Mutating an antibody against a DUF86 domain-containing protein

The antibody Fv followed here covers a mostly helical surface on a DUF86 domain-containing protein from Methylocystaceae. The surface combines nonpolar side chains with basic and acidic ones, and takes in a short stretch of loop. All structures and outcomes described here are computed predictions, and none was measured.

Target sequence: MRRKTPLAPVGHMLESAVLALSYVEGMSKDDFVADRRTRQAVVMNLLIIGEMAGRLARDHNEFCAKYPDAPWLKMTSMRNRIAHGYFELDLDIVWDTVNYSLPELIAFLEPIHKELLRQDSRC

Starting antibody: VH: EVQLVESGGGLVQPGGSLRLSCAASGFTFSDYYIHWVRQAPGKGLEWVARIDPDVSDTRYADSVKGRFTISADTSKNTAYLQMNSLRAEDTAVYYCARAKSPGFFFEENFDYWGQGTLVTVSS VL: DIQMTQSPSSLSASVGDRVTITCRASQDLYRGRINRLAWYQQKPGKAPKLLIYWDNKLQSGVPSRFSGSGSGTDFTLTISSLQPEDFATYYCQQSSRRTYTFGQGTKVEIK

Folding the sequences together gives this model.
Amino acid sequence: MRRKTPLAPVGHMLESAVLALSYVEGMSKDDFVADRRTRQAVVMNLLIIGEMAGRLARDHNEFCAKYPDAPWLKMTSMRNRIAHGYFELDLDIVWDTVNYSLPELIAFLEPIHKELLRQDSRC
Amino acid sequence: EVQLVESGGGLVQPGGSLRLSCAASGFTFSDYYIHWVRQAPGKGLEWVARIDPDVSDTRYADSVKGRFTISADTSKNTAYLQMNSLRAEDTAVYYCARAKSPGFFFEENFDYWGQGTLVTVSS
Amino acid sequence: DIQMTQSPSSLSASVGDRVTITCRASQDLYRGRINRLAWYQQKPGKAPKLLIYWDNKLQSGVPSRFSGSGSGTDFTLTISSLQPEDFATYYCQQSSRRTYTFGQGTKVEIK
């Protein structure tokens, strides 16, 4: 029997959210729009979040069902937008996601990740 | 020019059904949530339902759950509200409104509203 | 569900007056670094019009005499110098927990 838990995907999502938020610390929106390196780094972390949300939905549907208010499909949709339309990406959406959605995602995932770590250490 | 045009209102008997339409133009339909908000004669505003056309995610007020169904046809840029088991208290002007859908946990406010369509539920 | 209570239910004022309307939420509306509260104006027979979003951001095309302020659960709409076209009903609305609750409205009437 193969044991796979949502611990790793949740951990990756949390790490990427913290990184993306840290990358824009102290920036204005105009600073962000002008900084290609930071934009690319932020977008990569959003892609990781969406990919991990997609894996959770596919491989751990019962876990996702515990949190029906979490926007699993919307996070997956963001990954698809980045992968298939990076150059058409709306920078206002990216900026707003990082500054206003990621803090909420972190607050949502932190207690879940902590509980998953506790469960894993009982092995 | 942004436009939201409601249609399908009318007089219906209690227990009956009615389908409202919200035809949208002047913006990218899948980038916005579409909401229905109603206002009974002489009363305040009451949120009814919303759809995220991007991922077909829906939400409903408790007062309409199980009776109303919101849907969207992105090829026609149109949202629908199917109203079943109508009651006298469902009598209202029904507005559709849009809200920008820019992130995971992020929901914006209703920046454009249609003119409304009247639904009267009476014997 | 988050309950939204507006005060007062109605008021009478003269052109040029400073008008203040308050809105109290039953729960904290601060999420993702913003207060998820909006203010709308509605005139009879018309659809509501967005005035203020995210507590204190002025919607494009709205006169600067409208302003919003607040924190957490307590919010205020201020009209600094009331104009004839400002006689209307005003609603606050929350969007913080994927439901959308309006206050009961405040009717601003000519004195």

Antibody residues carry H: for the heavy chain or L: for the light chain, while target residues have no prefix. Numbering is sequential along each chain and follows no antibody scheme.

At the start, H:Phe104 of CDR-H3 sits among nonpolar residues including Leu46, Met75, Met78 and Leu102, with H:Phe105 beside Pro71. H:Asp31, H:Asp52 and H:Asp54 form salt bridges to a basic patch made of Lys74 and Arg81. The light chain reaches Tyr100 and Glu104. Each mutant is made from the running best and compared with it, beginning with this design.

Mutant 1. With H:D54N/S101V/F105L, predicted affinity falls sharply. In CDR-H2, H:Asn54 keeps the hydrogen bond to Ser77 but, being neutral, loses the salt bridges to Lys74 and Arg81. In CDR-H3, H:Val101 lacks the hydroxyl that bonded to Lys74, and H:Leu105 leaves the ring's site by Pro71 and Phe108 for Lys74, Met75 and Ser101. Any of these changes could contribute.

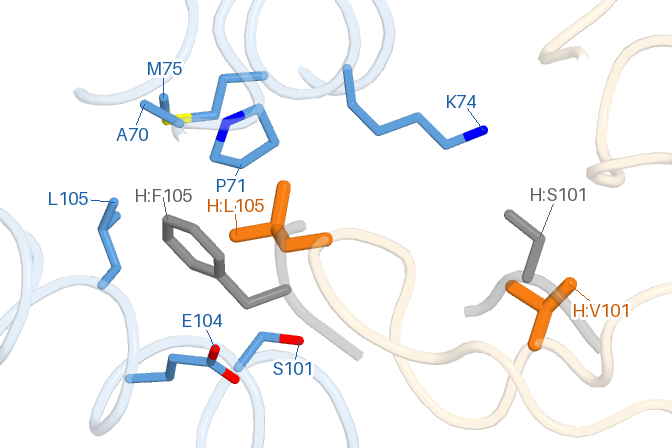
H:S101V/F105L near Pro71, Lys74 and Met75, with old side chains in gray, new ones in orange and target residues in blue. Only one of the repeated predictions is pictured each time, with dashes for its possible hydrogen bonds; the text counts only contacts that most of the models share.

Mutant 2. H:D54E/F104I is predicted to bind worse. H:Glu54 preserves both salt bridges and the hydrogen bond, whereas H:Ile104 only grazes the edge of the pocket that phenylalanine filled. H:Phe105 picks up Met75 and Met78, but the lost nonpolar packing remains the likelier cause.

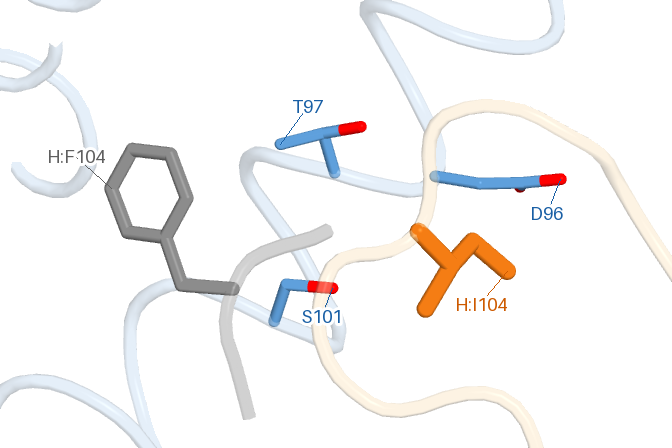
H:F104I beside Asp96, Thr97 and Ser101, with the old binder superimposed on the new pose.

Mutant 3. H:P102G/F104E brings a large fall in predicted affinity. H:Gly102 gives up proline's contact with Ile93 and its backbone hydrogen bond to Thr97. The pose shifts, and H:Glu104 pairs with Arg81 while leaving much of the pocket. A charge is costly to bury and glycine loosens a loop, so both mutations may hurt.

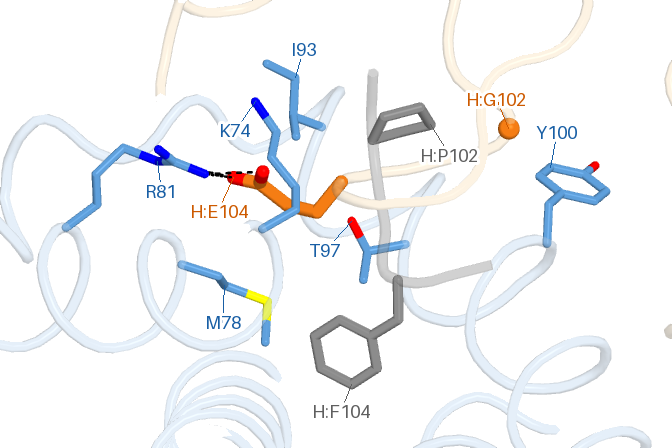
H:P102G/F104E near Met78, Arg81 and Ile93, with the old binder overlaid on the new pose.

Mutant 4. Combining H:V55L with L:R31N lowers predicted affinity. In CDR-H2, H:Leu55 keeps valine's contact with Leu73 and also reaches Lys74. In CDR-L1, L:Asn31 offers Glu104 a hydrogen bond in place of a salt bridge. The antibody also shifts, and H:Asp54 loses its bonds to Lys74 and Ser77, so weaker charge pairing at both sites is a plausible explanation.

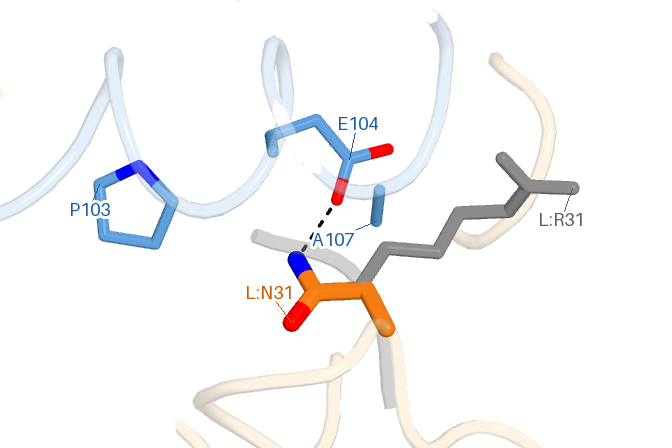
L:R31N near Pro103, Glu104 and Ala107, with the old binder superimposed on the new pose.

Mutant 5. H:S101R with L:I34V leaves predicted affinity about the same. H:Arg101 gives up serine's hydrogen bond to Lys74 and puts a positive charge near Arg81, while L:Val34 in CDR-L1 still rests against Tyr100. The two CDR-H3 phenylalanines at the pocket rearrange their contacts, but it is unclear why the apparent repulsion costs so little. The starting design remains the running best.

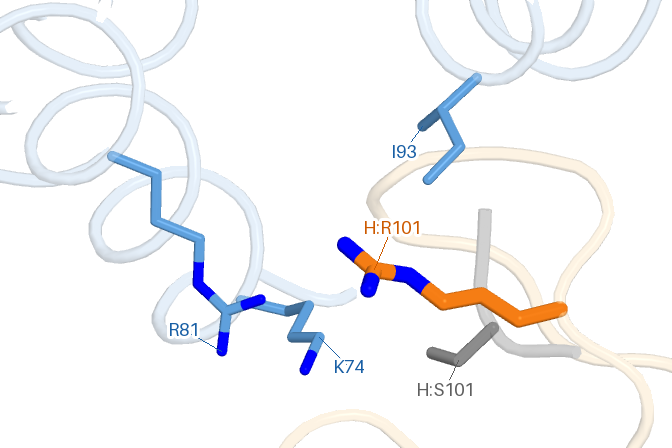
H:S101R with Lys74, Arg81 and Ile93.

Mutant 6. With H:P102Y/G103L/F104I, predicted affinity rises. H:Tyr102 trades proline's contact with Ile93 for packing along Asp96, Thr97 and Tyr100. Where glycine hardly met the target, H:Leu103 lies against Met78, Ile93 and Thr97, with a backbone hydrogen bond to Thr97. H:Ile104 reaches less deeply than phenylalanine but, unlike in mutant 2, packs against Met75 and Met78. This suggests that isoleucine suits the site when its neighbors share the nonpolar surface. All three mutations pass into the running best.

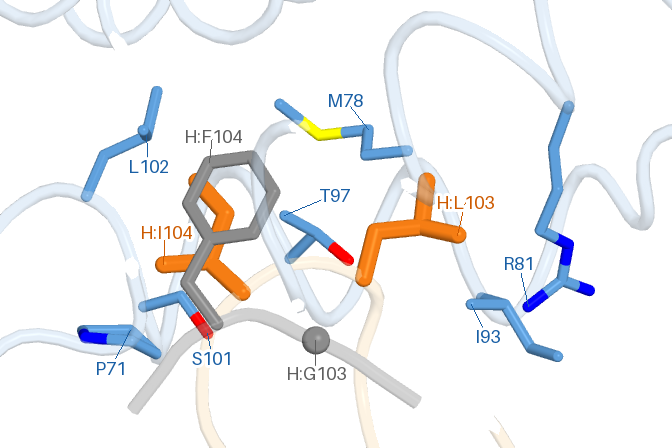
H:G103L/F104I among Met78, Ile93, Thr97 and Ser101.

Mutant 7. L:R31L/R36Y is predicted to bind far worse. In the running best, both CDR-L1 arginines form salt bridges with Glu104. L:Leu31 still touches that residue and L:Tyr36 forms a hydrogen bond with it, but neither balances its charge, which probably explains the loss.

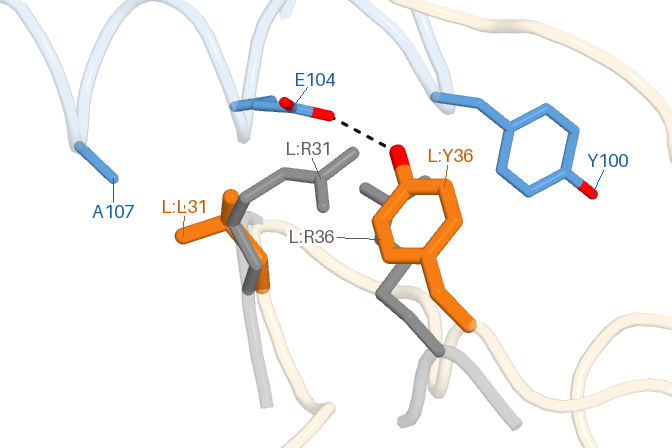
L:R31L/R36Y near Tyr100, Glu104 and Ala107.

Mutant 8. Pairing H:L103G with L:Y100I makes predicted affinity fall. H:Gly103 retains the backbone hydrogen bond to Thr97 but loses leucine's packing against Met78, Ile93 and Thr97. The CDR-L3 position has no consistent target contact before or after. The missing leucine is the simplest explanation, though an indirect light-chain effect is possible.

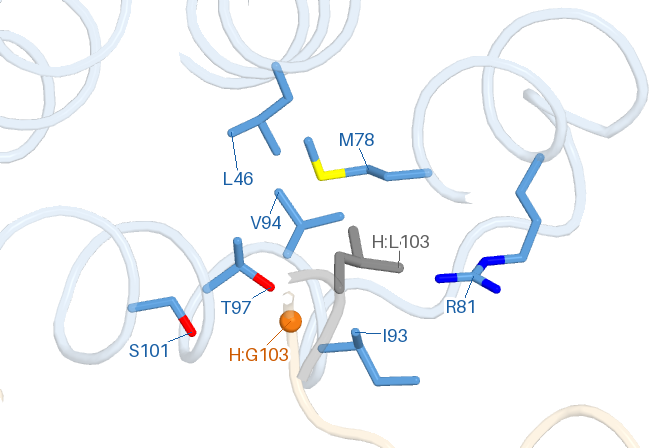
H:L103G facing Met78, Ile93, Val94 and Thr97.

Mutant 9. For H:D54E with L:G32D, predicted affinity drops steeply. Beforehand, H:Asp54 bonds to Lys74 and Ser77, and L:Gly32 in CDR-L1 skims Pro103 and Glu104. The mutant cannot be placed reliably on the target, so there are no new contacts to interpret. Repulsion between L:Asp32 and Glu104 is plausible but remains a guess.

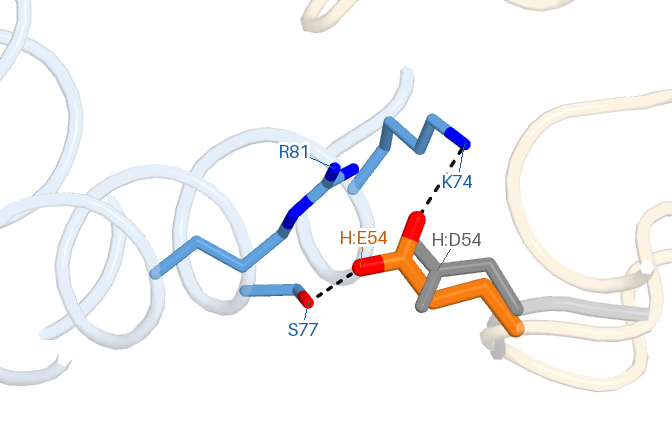
H:D54E with Lys74, Ser77 and Arg81.

Mutant 10. H:R59Q/S101N is predicted to bind worse. In CDR-H2, H:Gln59 loses arginine's salt bridge to Asp69 in the target's loop. H:Asn101 keeps the hydrogen bond to Lys74, but H:Asp54 no longer pairs with that lysine. A new backbone hydrogen bond from H:Tyr102 to Lys74 apparently does not make up for the lost charge pairs.

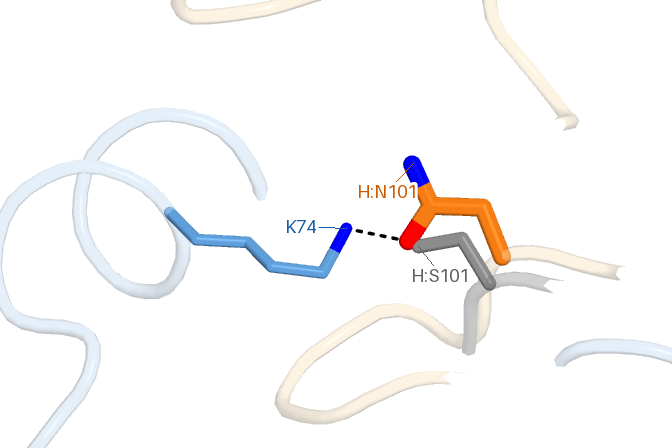
H:S101N beside Lys74.

Mutant 11. With H:R59N/L103R, predicted affinity falls a long way. H:Asn59 also loses the salt bridge to Asp69. H:Arg103 pairs with Asp96, abandoning leucine's place against Met78 and Ile93 along with the backbone hydrogen bond to Thr97. The new salt bridge seems a poor exchange for nonpolar packing, although the two mutations cannot be separated.

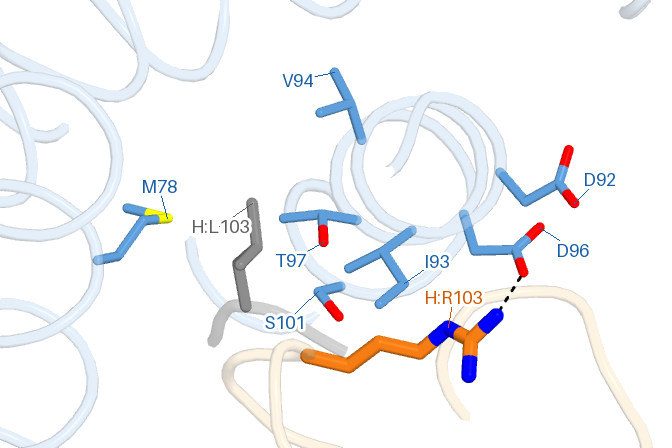
H:L103R near Met78, Ile93, Asp96 and Thr97.

Mutant 12. H:D54E with L:N35T is predicted to bind better. In the running best, H:Asp54 bonds to Lys74 and Ser77; the longer glutamate keeps both and reaches Arg81, which H:Asp31 releases. In CDR-L1, neither L:Asn35 nor L:Thr35 holds a lasting target contact, while L:Arg98 in CDR-L3 switches its salt bridge from Glu104 to Asp69. Glutamate's reach may help, but mutants 2 and 9 show that it does not ensure a gain. Both mutations are carried forward.

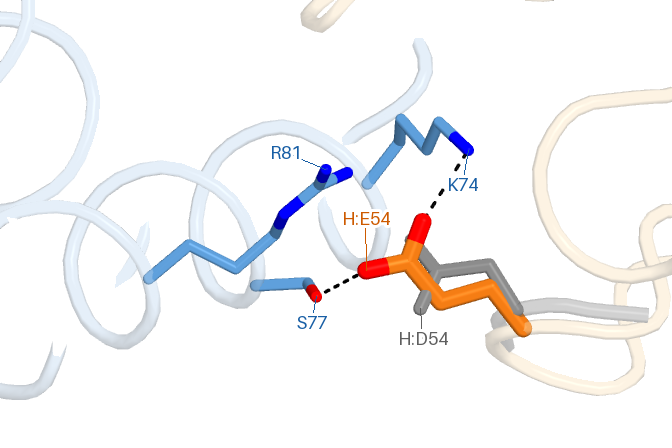
H:D54E beside Lys74, Ser77 and Arg81.

Mutant 13. H:F105G together with L:R36K raises predicted affinity. H:Gly105 loses the ring's packing against Pro71, Glu104 and Leu105, as well as a backbone hydrogen bond to Ser101. L:Lys36 preserves the salt bridge to Glu104. Meanwhile H:Phe106 gains Pro71, H:Ile104 reaches Leu102 and H:Asp31 regains Arg81. Glycine may give its neighbors room to settle, though the lysine could also contribute. This mutant becomes the running best.

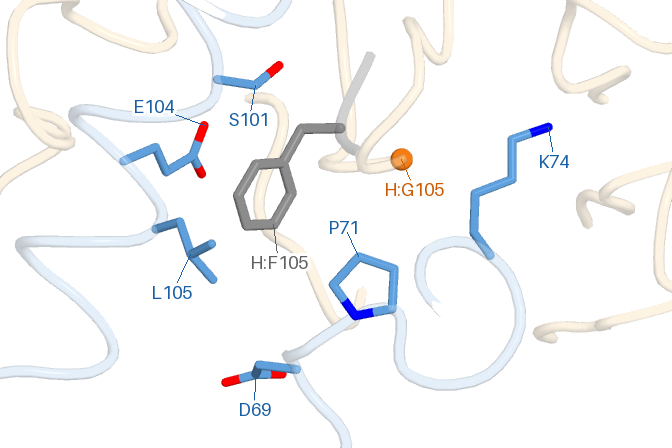
H:F105G near Pro71, Ser101, Glu104 and Leu105.

Mutant 14. With H:Y33T and L:G32Y, predicted affinity falls. In CDR-H1, H:Thr33 loses tyrosine's light touch on Pro71 and Lys74. L:Tyr32 adds bulk yet, like glycine, only brushes Pro103 and Ala107. Such marginal contacts do not clearly explain the result.

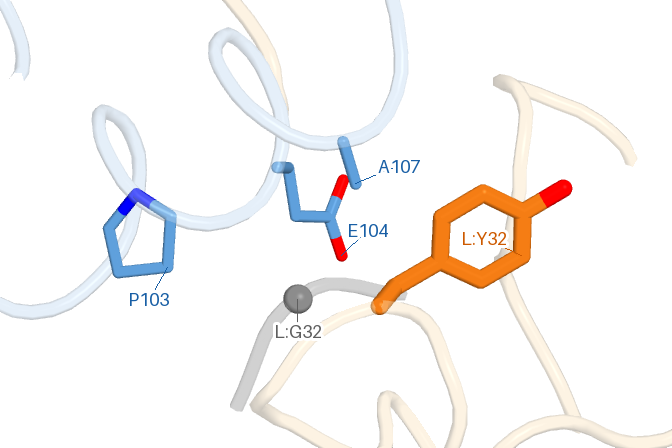
L:G32Y beside Pro103, Glu104 and Ala107.

Mutant 15. H:Y102F/I104W is predicted to bind much worse. H:Phe102 keeps Asp96 and Thr97 and adds Tyr100. H:Trp104 retains isoleucine's partners and extends to others, including Leu46, Pro71 and Leu105. The contacts do not account for the fall. Tryptophan may strain the loop, or the tyrosine hydroxyl may matter, but touching more of the target is evidently not enough.

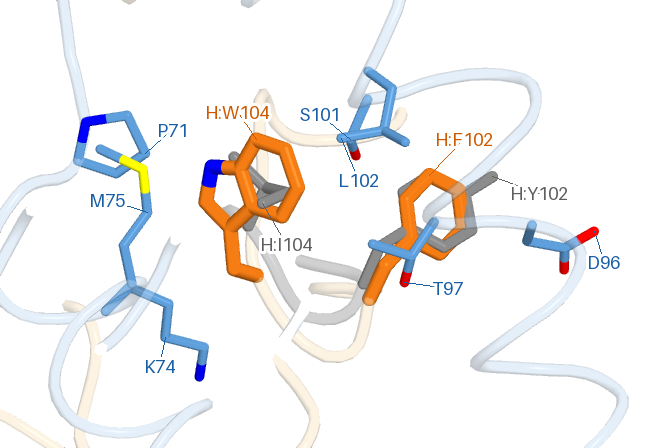
H:Y102F/I104W among Pro71, Met75, Asp96 and Thr97.

Mutant 16. H:E54L/G105Y lowers predicted affinity. H:Leu54 loses glutamate's salt bridges to Lys74 and Arg81 and its hydrogen bond to Ser77. H:Tyr105 recovers the contacts phenylalanine once made, but H:Ile104 loses Leu102 and H:Phe106 loses Pro71. Both the missing charge and renewed crowding in CDR-H3 may play a part.

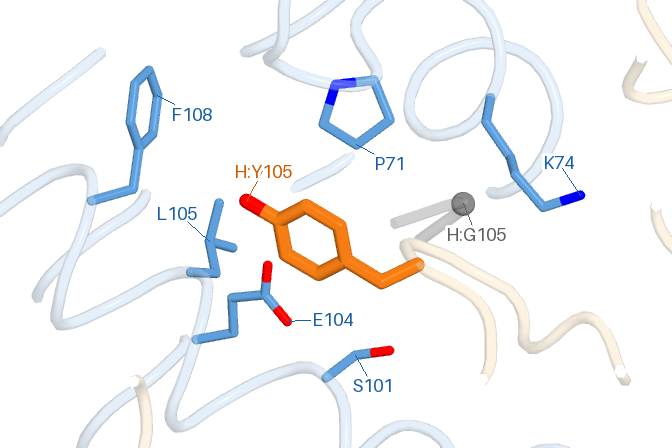
H:G105Y near Pro71, Ser101, Glu104 and Leu105.

The best design overall is mutant 13, which carries H:D54E/P102Y/G103L/F104I/F105G and L:N35T/R36K. It is predicted to bind far better than the starting antibody, and its interface is modelled with confidence.

Final antibody: VH: EVQLVESGGGLVQPGGSLRLSCAASGFTFSDYYIHWVRQAPGKGLEWVARIDPEVSDTRYADSVKGRFTISADTSKNTAYLQMNSLRAEDTAVYYCARAKSYLIGFEENFDYWGQGTLVTVSS VL: DIQMTQSPSSLSASVGDRVTITCRASQDLYRGRITKLAWYQQKPGKAPKLLIYWDNKLQSGVPSRFSGSGSGTDFTLTISSLQPEDFATYYCQQSSRRTYTFGQGTKVEIK

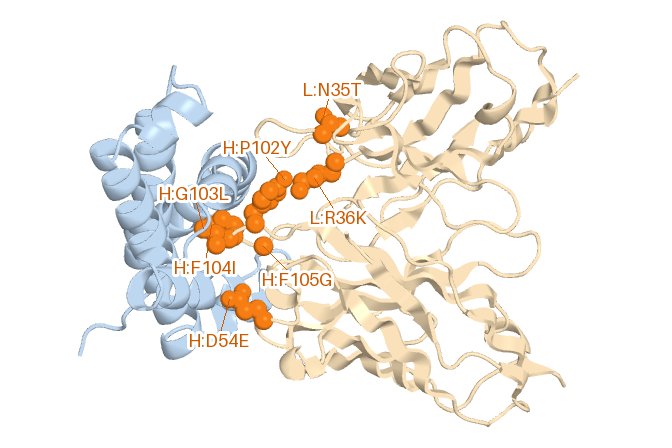
The whole final complex, with the target in pale blue, the antibody in pale orange and side chains that differ from the start as orange spheres.

At the center of this site, the predictions favor nonpolar packing shared along CDR-H3. H:Tyr102 lies on Asp96 and Thr97, while the medium-sized H:Leu103 and H:Ile104 cover Met75, Met78, Ile93, Val94 and Leu102. The small H:Gly105 follows, and the ring of H:Phe106 meets Pro71 and Leu105. These mutations arrived in groups, so the evidence supports the arrangement more than any single residue.

Around that center, the predictions favor complementary charges. Lys74 and Arg81 call for acidic partners, supplied by H:Asp31, H:Asp52 and H:Glu54, with a hydrogen bond from H:Ser101. Glu104 and the loop around Asp69 call for basic ones: L:Arg31, L:Lys36, L:Arg97, L:Arg98 and H:Arg59.

The changes to avoid are those seen in mutants with lower predicted affinity: removing the charge of H:Glu54, H:Arg59 or the CDR-L1 residues facing Glu104, putting a charge in place of H:Leu103 or H:Ile104, shrinking the former to glycine or enlarging the latter to tryptophan, and replacing L:Gly32 with an acidic or bulky residue.